Client: The target is General transcription factor II-I repeat domain-containing protein 2, possibly just one domain of it: MYNNVRWLSRGKLLERFVECFEEIKIFLDDKDLGNFPQLNDDKWVNTLMFFTDLSVHINELNLKLQGFGKSIDVMFGYIKAFESKVKIFKRDAETKTYKYFPRVTKYFEKASAAVQNEMELLHMKYQHVLDSLLDQFSDRFSQFRSLEQTMKIIKFPDVVVYSTLE

The starting design is an 82-residue minibinder: MDEDEFDDEDIEEEIRELIQALLDYDPPDDDDDPPKSPDELQDKFFDMLVSAMKNGDDADDIVDPYDKWLENWLRYILAKAL

Structure prediction before any mutation:
Amino acid sequence: MYNNVRWLSRGKLLERFVECFEEIKIFLDDKDLGNFPQLNDDKWVNTLMFFTDLSVHINELNLKLQGFGKSIDVMFGYIKAFESKVKIFKRDAETKTYKYFPRVTKYFEKASAAVQNEMELLHMKYQHVLDSLLDQFSDRFSQFRSLEQTMKIIKFPDVVVYSTLE
Amino acid sequence: MDEDEFDDEDIEEEIRELIQALLDYDPPDDDDDPPKSPDELQDKFFDMLVSAMKNGDDADDIVDPYDKWLENWLRYILAKAL
């Protein structure tokens, strides 16, 4: 049941759950409510933290695309900038640096080499997810770029310029 | 000094309420409709998390539904931008 008094949407519950993750694990253990072994599975938790961090980046794009009077050029500029960010996220997953994934880094920054080796398949799966997202951008931009060249109406700004602003 | 005790009790009660909301919640079946807002995106991810926890699903069972969901989201946001 959603609670109007608490003002908690499901998204707010998730956000708070991740924020209080360690306290929740202690509470479940202390009250003998430990029916969730996944909360102690490093692979499961790493996946939670990765997609939570990715969802934050996706939400940032959503917010930039909201608003009045934005031209198509401006909106495609934001989308191209996000595509460039995803390329960086993929490179970070390849190198396991995760510079823009603070929940991933915070939760696993002290993980042992043995735990990090167990994570290897997850890092590859994250790369595949990010590749799939890049492919979807490329497919949809290809359709728009073909129409744009036929009509010669809009030129898309360089996304790299946004990421290197002064 | 007593303020620290009150803060600890407030945190414990909030955690209890979060856990109770999780345990009582029965997420709906997968919905192919794309999200219409950032809050709805997080709502759908919460639903996937709760379903995976209650079904005893592993890490891969989060990855696949989220990837499909991202495709639907991208379709929505590009249509909205045009």

What does the site look like?

Consultant: It is a mostly helical, hydrophobic surface bordered by charges. Binder helix 1 lies against target L13, I24 and F27. Helix 2 covers target L14, F17, W44 and L48, with binder D43 and D47 forming salt bridges to target R10. Helix 3 runs from target W44 past F51 and I58 to F144. All structures and binding changes here come from computation, not experiment.

Client: What does L22I do in helix 1?

Consultant: It is predicted to improve binding. Binder L22 only grazes target F17, whereas isoleucine rests against the ring. Branching nearer the backbone probably puts the same hydrophobic bulk where F17 can reach it. Helix 1 also gains contact with target V5. This design becomes the current lead.

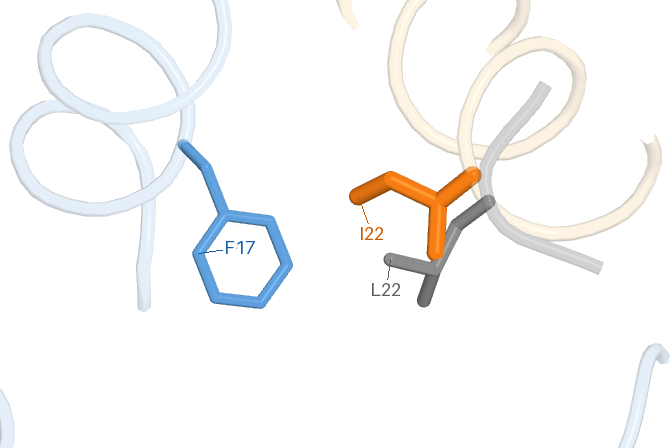
Binder L22I beside target F17, with the old side chain gray, the new one orange and target residues blue. Each close-up shows one of several predicted models, with close polar atoms joined by dashes; a bond that most other predictions lack is treated as absent in the text.

Client: And K54R in helix 2?

Consultant: Predicted affinity is much lower. Binder K54 has no lasting partner, and arginine merely brushes target Q38, while helix 1 loses touch with target V5. The charge is unchanged, and these contacts do not explain so large a drop.

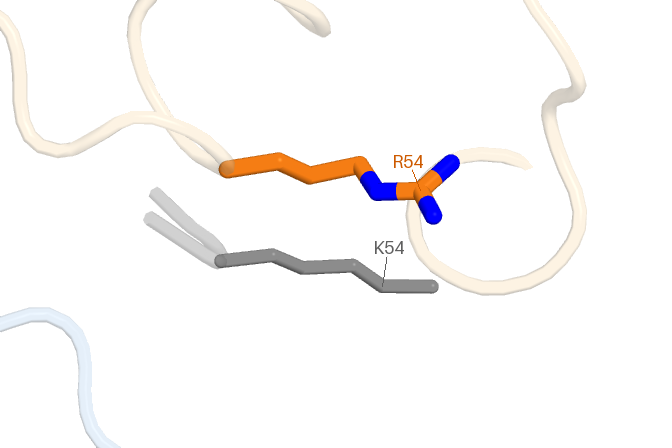
Binder K54R, with no target residue near enough to draw.

Client: How about M53V/V63H, in helices 2 and 3?

Consultant: The pair is predicted to be very damaging. Binder M53 reaches among target F17, F36, L39 and W44. The shorter valine keeps the backbone hydrogen bond to target Q38 but loses F17 and L39. At binder position 63, histidine gives up target F51 for T47 and K125. Either loss of hydrophobic packing could be responsible.

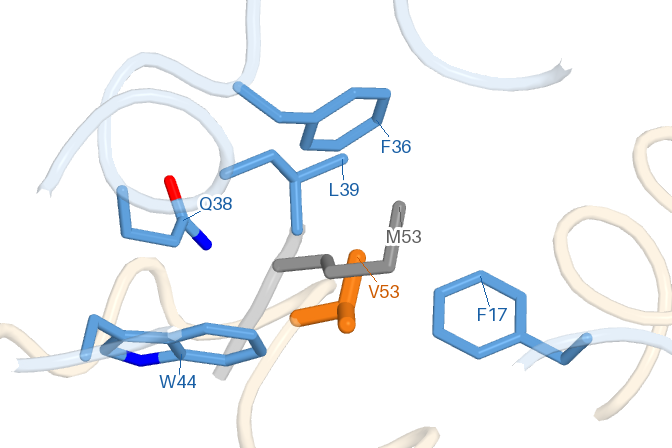
Binder M53V with target F17, F36, Q38, L39 and W44.

Client: What happens with L49Y in helix 2?

Consultant: That design is far inferior to the current lead by the score. Binder L49 fits between target F17, W44 and L48. Tyrosine leaves F17, extends to target T47 and F51, and hydrogen bonds to the backbone of T47 and L48. The binder shifts too, suggesting that the ring is too large for the original space and that the new bonds do not compensate.

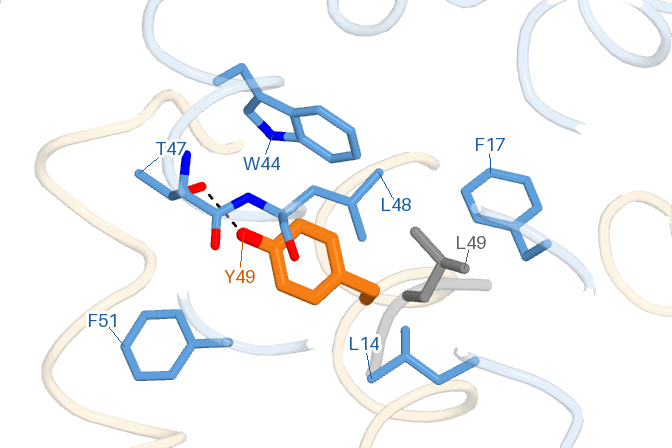
Binder L49Y among target L14, F17, W44, T47, L48 and F51.

Client: What about D60E/E71M in helix 3?

Consultant: It is predicted to impair binding severely. In the current lead, binder D60 forms a salt bridge with target K125, while E71 has no consistent contact. The variant cannot be placed reliably on the target, so its contacts are unknown and neither mutation can be singled out.

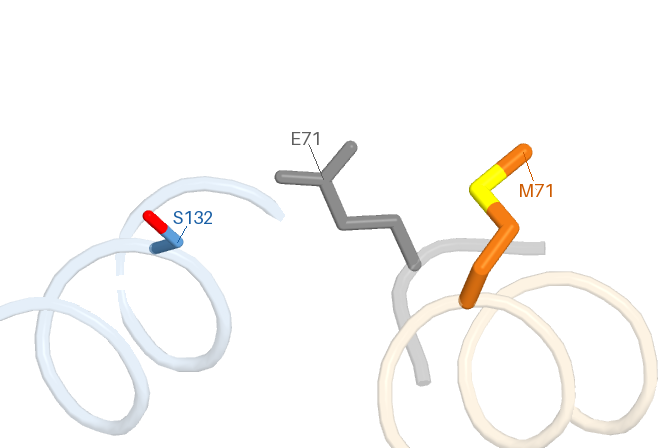
Binder E71M near target S132, with the variant laid onto the earlier design's pose.

Client: And E71D alone?

Consultant: This is predicted to be very harmful. Unlike the glutamate, aspartate touches target Q136 and forms a salt bridge with target R140. That looks favorable, so the local contacts do not account for the result. Aspartate's weaker tendency to form a helix might contribute.

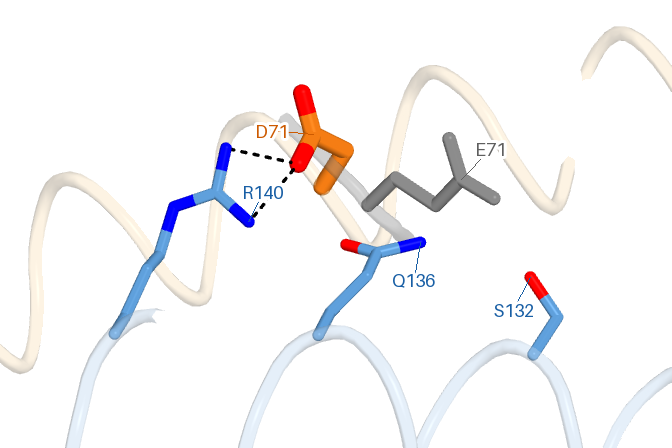
Binder E71D with target S132, Q136 and R140.

Client: How does D39E/L78E fare, in helices 2 and 3?

Consultant: Predicted affinity is higher. Binder L78 lies against target I79 and R140. Glutamate gives up I79 but packs along R140 and F141 and pairs its charge with R140, which plausibly suits this border between hydrophobic and basic surface. Binder position 39 goes from no stable contact to a light touch on target S9. The mutations are not separated, and both join L22I in the current lead.

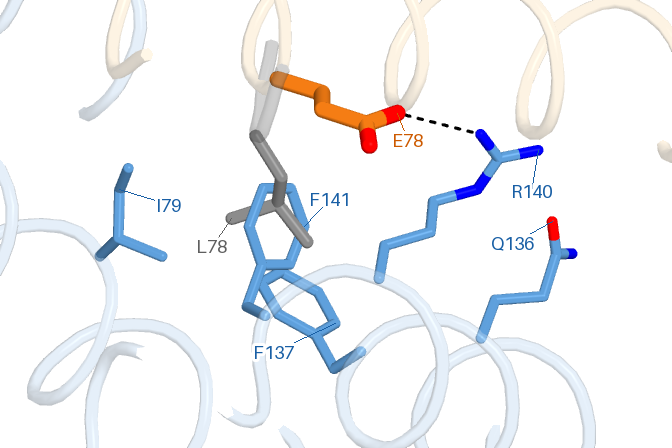
Binder L78E with target I79, Q136, F137, R140 and F141.

Client: What does P38L/F46Y do in helix 2?

Consultant: It is inferior by the score. Both positions keep their target partners: N62 and Q66 for binder 38, and R10, L13 and L14 for binder 46. Helix 1 loses contacts with target Y2 and V5. A hydroxyl may be unwelcome beside the leucines, or proline may help shape helix 2, but the contacts do not settle it.

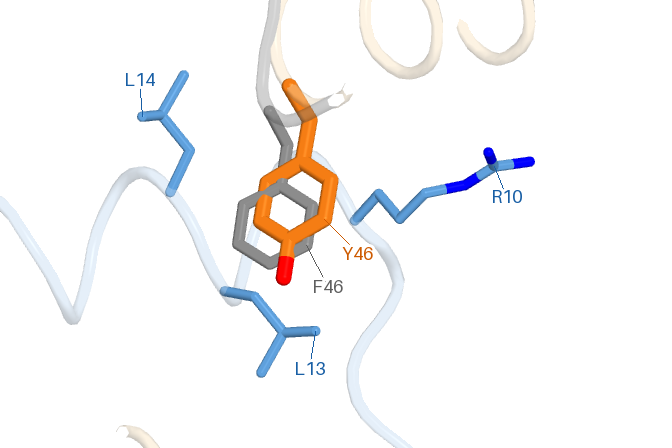
Binder F46Y against target R10, L13 and L14.

Client: And A59L/R75F in helix 3?

Consultant: Predicted affinity is far lower. Binder A59 sits against target K43 and W44, whereas leucine leaves K43 and reaches T47 and L48. Phenylalanine at binder 75 rests on target R140, which the arginine only skims. Added bulk may disturb how the helix sits, though either mutation could carry the cost.

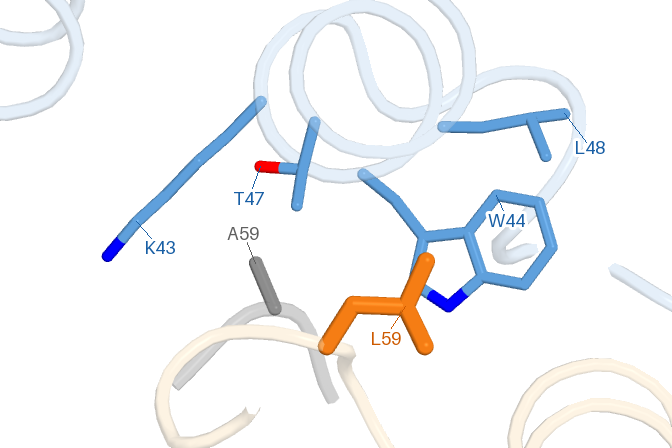
Binder A59L with target K43, W44, T47 and L48.

Client: What about A21L/D47R, in helices 1 and 2?

Consultant: Together they are predicted to be highly damaging. Leucine gives binder position 21 a new contact with target L13, but arginine at 47 loses the salt bridge to target R10 and finds no replacement. Reversing a charge beside R10 is a likely cause, although the pair does not isolate it.

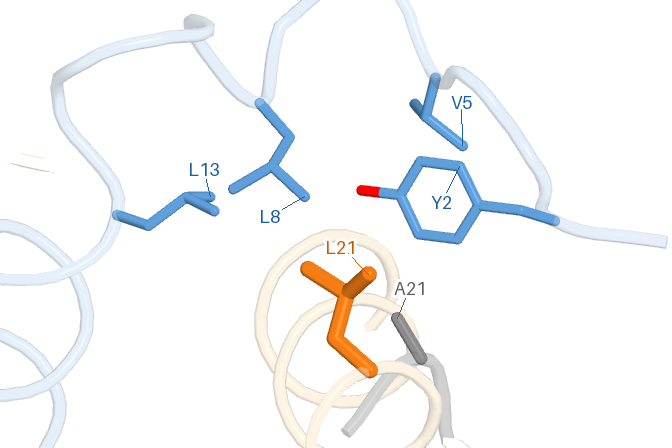
Binder A21L with target Y2, V5, L8 and L13.

Client: How does W73I do in helix 3?

Consultant: It is predicted to impair binding. Binder W73 spans target I58, L61, F82 and F137 and hydrogen bonds to target N62. Isoleucine retains only a glancing contact with I58. Being hydrophobic is apparently not enough here, since it supplies neither the broad ring nor its hydrogen bond donor.

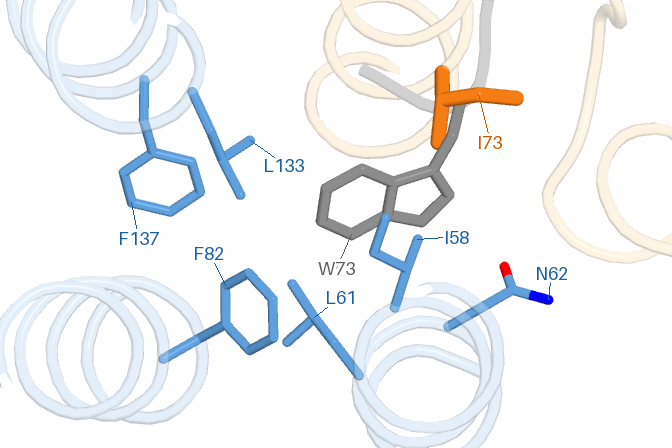
Binder W73I among target I58, L61, N62, F82, L133 and F137.

Client: And I22Y/L23Y in helix 1?

Consultant: By the score, that design is far inferior. Binder Y22 keeps target F17 and adds F36, while Y23 stays on F36 as the leucine does. Helix 1, however, loses contacts with target Y2 and V5. Neighboring tyrosines may be too bulky or polar for this aromatic patch.

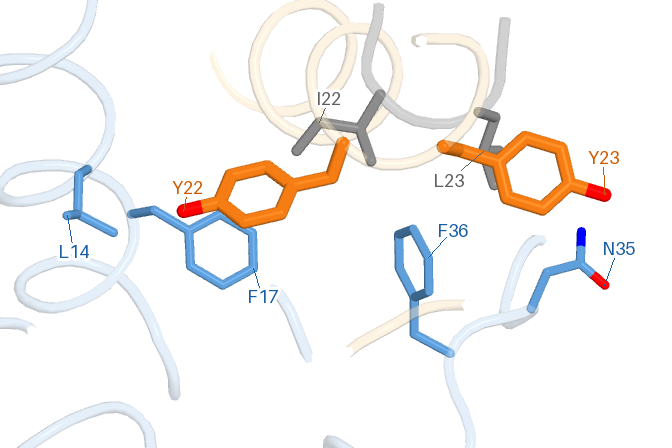
Binder I22Y/L23Y with target L14, F17, N35 and F36, the old binder laid onto the new pose.

Client: What does R75Q do in helix 3?

Consultant: It is predicted to be very harmful. Both side chains make only marginal contact with target R140, so one might expect removing the positive charge to help. Elsewhere, binder I77 loses target F141 and helix 1 loses target Y2. The local contacts offer no explanation, though both designs that replace R75 fare badly, so it may support the binder's own structure.

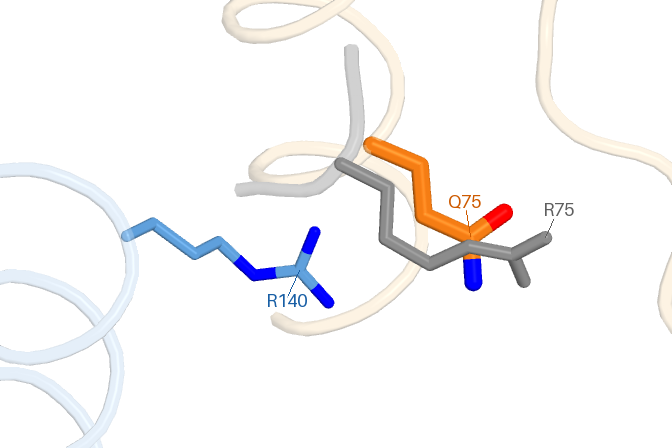
Binder R75Q near target R140.

Client: And D57Q, in the loop between helices 2 and 3?

Consultant: Predicted affinity is lower. The backbone hydrogen bond to target W44 survives, so the direct contact does not explain the decline. Aspartate often stabilizes turns and helix starts, a role glutamine may fill less well.

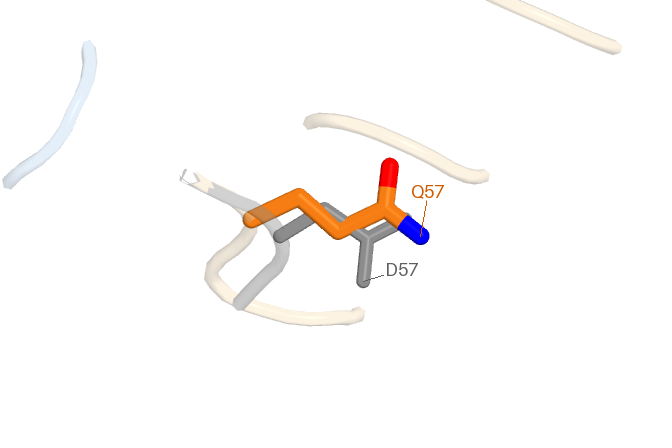
Binder D57Q, with no target residue close enough to show.

Client: What about P38I in helix 2?

Consultant: That mutation is predicted to be damaging. Isoleucine keeps target N62 and Q66 and adds L63, but binder L49 and A59 both lose target W44. Together with the earlier design containing P38L, this suggests that proline's rigid backbone matters more than extra hydrophobic surface.

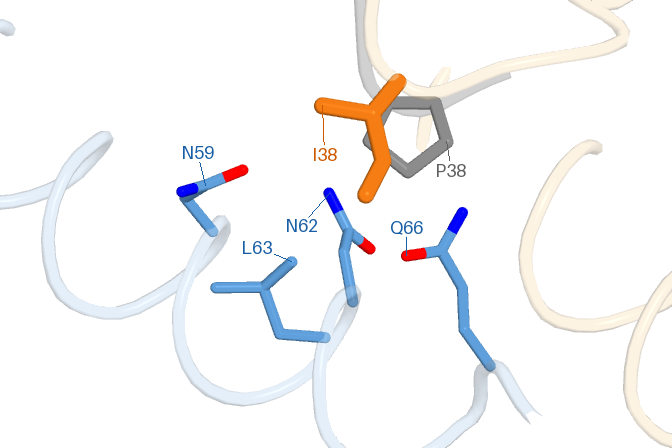
Binder P38I with target N59, N62, L63 and Q66.

Client: How does Y66V fare in helix 3?

Consultant: It is inferior to the current lead by the score. Valine still meets target F51, but probably covers less of it than an aromatic ring does. Binder L49 also loses its contact with target F17.

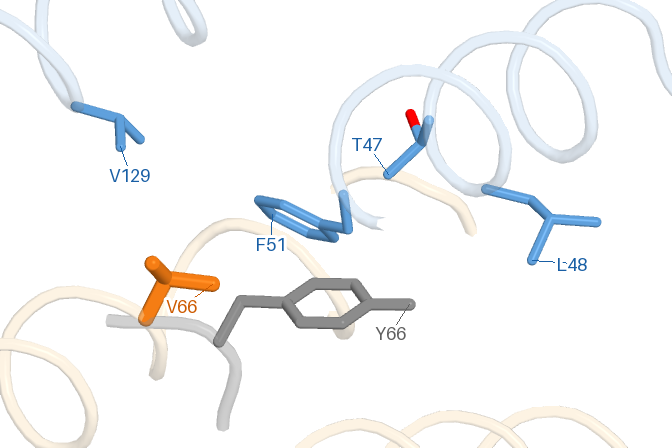
Binder Y66V with target T47, L48, F51 and V129.

Client: And I62L/A81L in the same helix?

Consultant: The pair is predicted to be advantageous. Leucine at binder 62 keeps target W44 and T47 and adds F51. Binder A81 touches target F76 and F144, whereas leucine leaves F76 and reaches M75, I79 and F141 as well as F144. Both plausibly fill hydrophobic space more fully, so neither gets sole credit. Binder E78 loses its packing but retains the salt bridge to target R140. Both mutations enter the current lead.

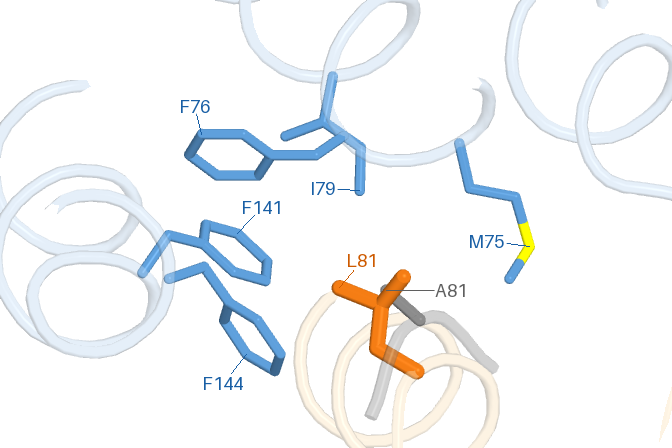
Binder A81L with target M75, F76, I79, F141 and F144.

Client: What does L18F/Y66W do, in helices 1 and 3?

Consultant: It is predicted to impair binding. Phenylalanine at binder 18 keeps target L13 and I24 but trades R16 for F17. Tryptophan at 66 still covers target F51 and L54, yet lacks the tyrosine's hydrogen bond to the F51 backbone, and binder L62 loses F51. The missing bond or crowding by either larger ring could be the cause.

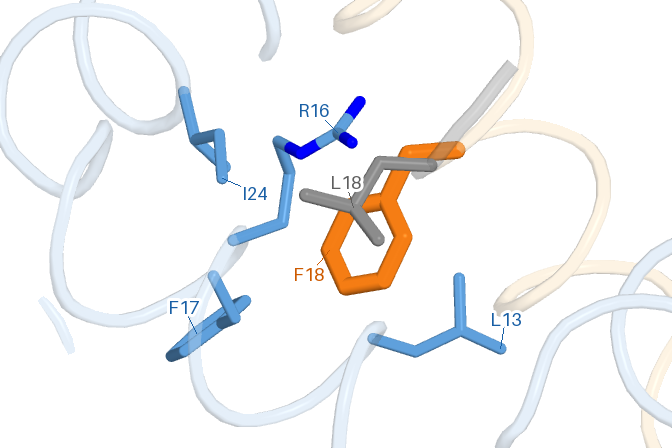
Binder L18F with target L13, R16, F17 and I24.

Client: Which design comes out best overall?

Consultant: The one carrying L22I/D39E/I62L/L78E/A81L. Its predicted affinity is far higher than the starting design's, and its interface is modelled with confidence. Its sequence is: MDEDEFDDEDIEEEIRELIQAILDYDPPDDDDDPPKSPEELQDKFFDMLVSAMKNGDDADDLVDPYDKWLENWLRYIEAKLL

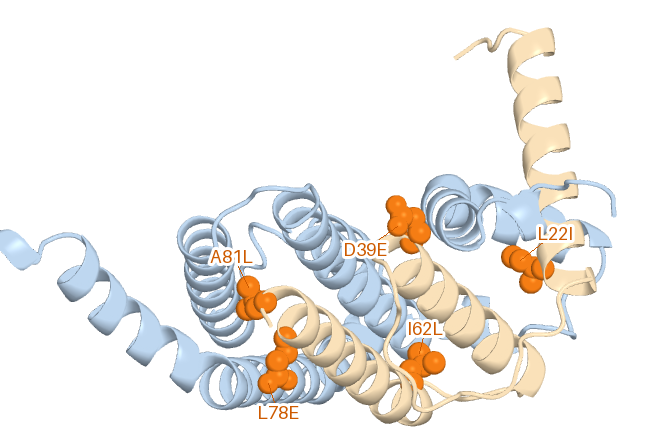
The final complex, with the target pale blue, the binder pale orange and side chains that differ from the start as orange spheres.

Client: So what does this target want from a binder?

Consultant: The predictions favor hydrophobic side chains sized to each part of the surface. Around target F17, F36 and W44, that means binder I22, L23, L49 and the long, flexible M53. Binder F45, L62 and Y66 surround target F51, while F46 covers target L13 and L14. Farther along, they favor the large ring of binder W73 against target I58 and F137, and a leucine at 81 reaching target I79 and F141, though L62 and L81 are supported only as a pair.

At the edges, the favored design places acids opposite the target's basic residues: binder E14 at R16, D43 and D47 at R10, D60 at K125, and E78 at R140.

The predictions argue against tyrosine at binder 49, smaller side chains at 66 or 73 and, from paired mutations only, aromatics at 18, 22 and 23 or a positive charge at 47. They also favor keeping binder P38, K54, D57, E71 and R75, whose value is not apparent from their contacts. An added contact, even a salt bridge, does not by itself mean higher predicted affinity.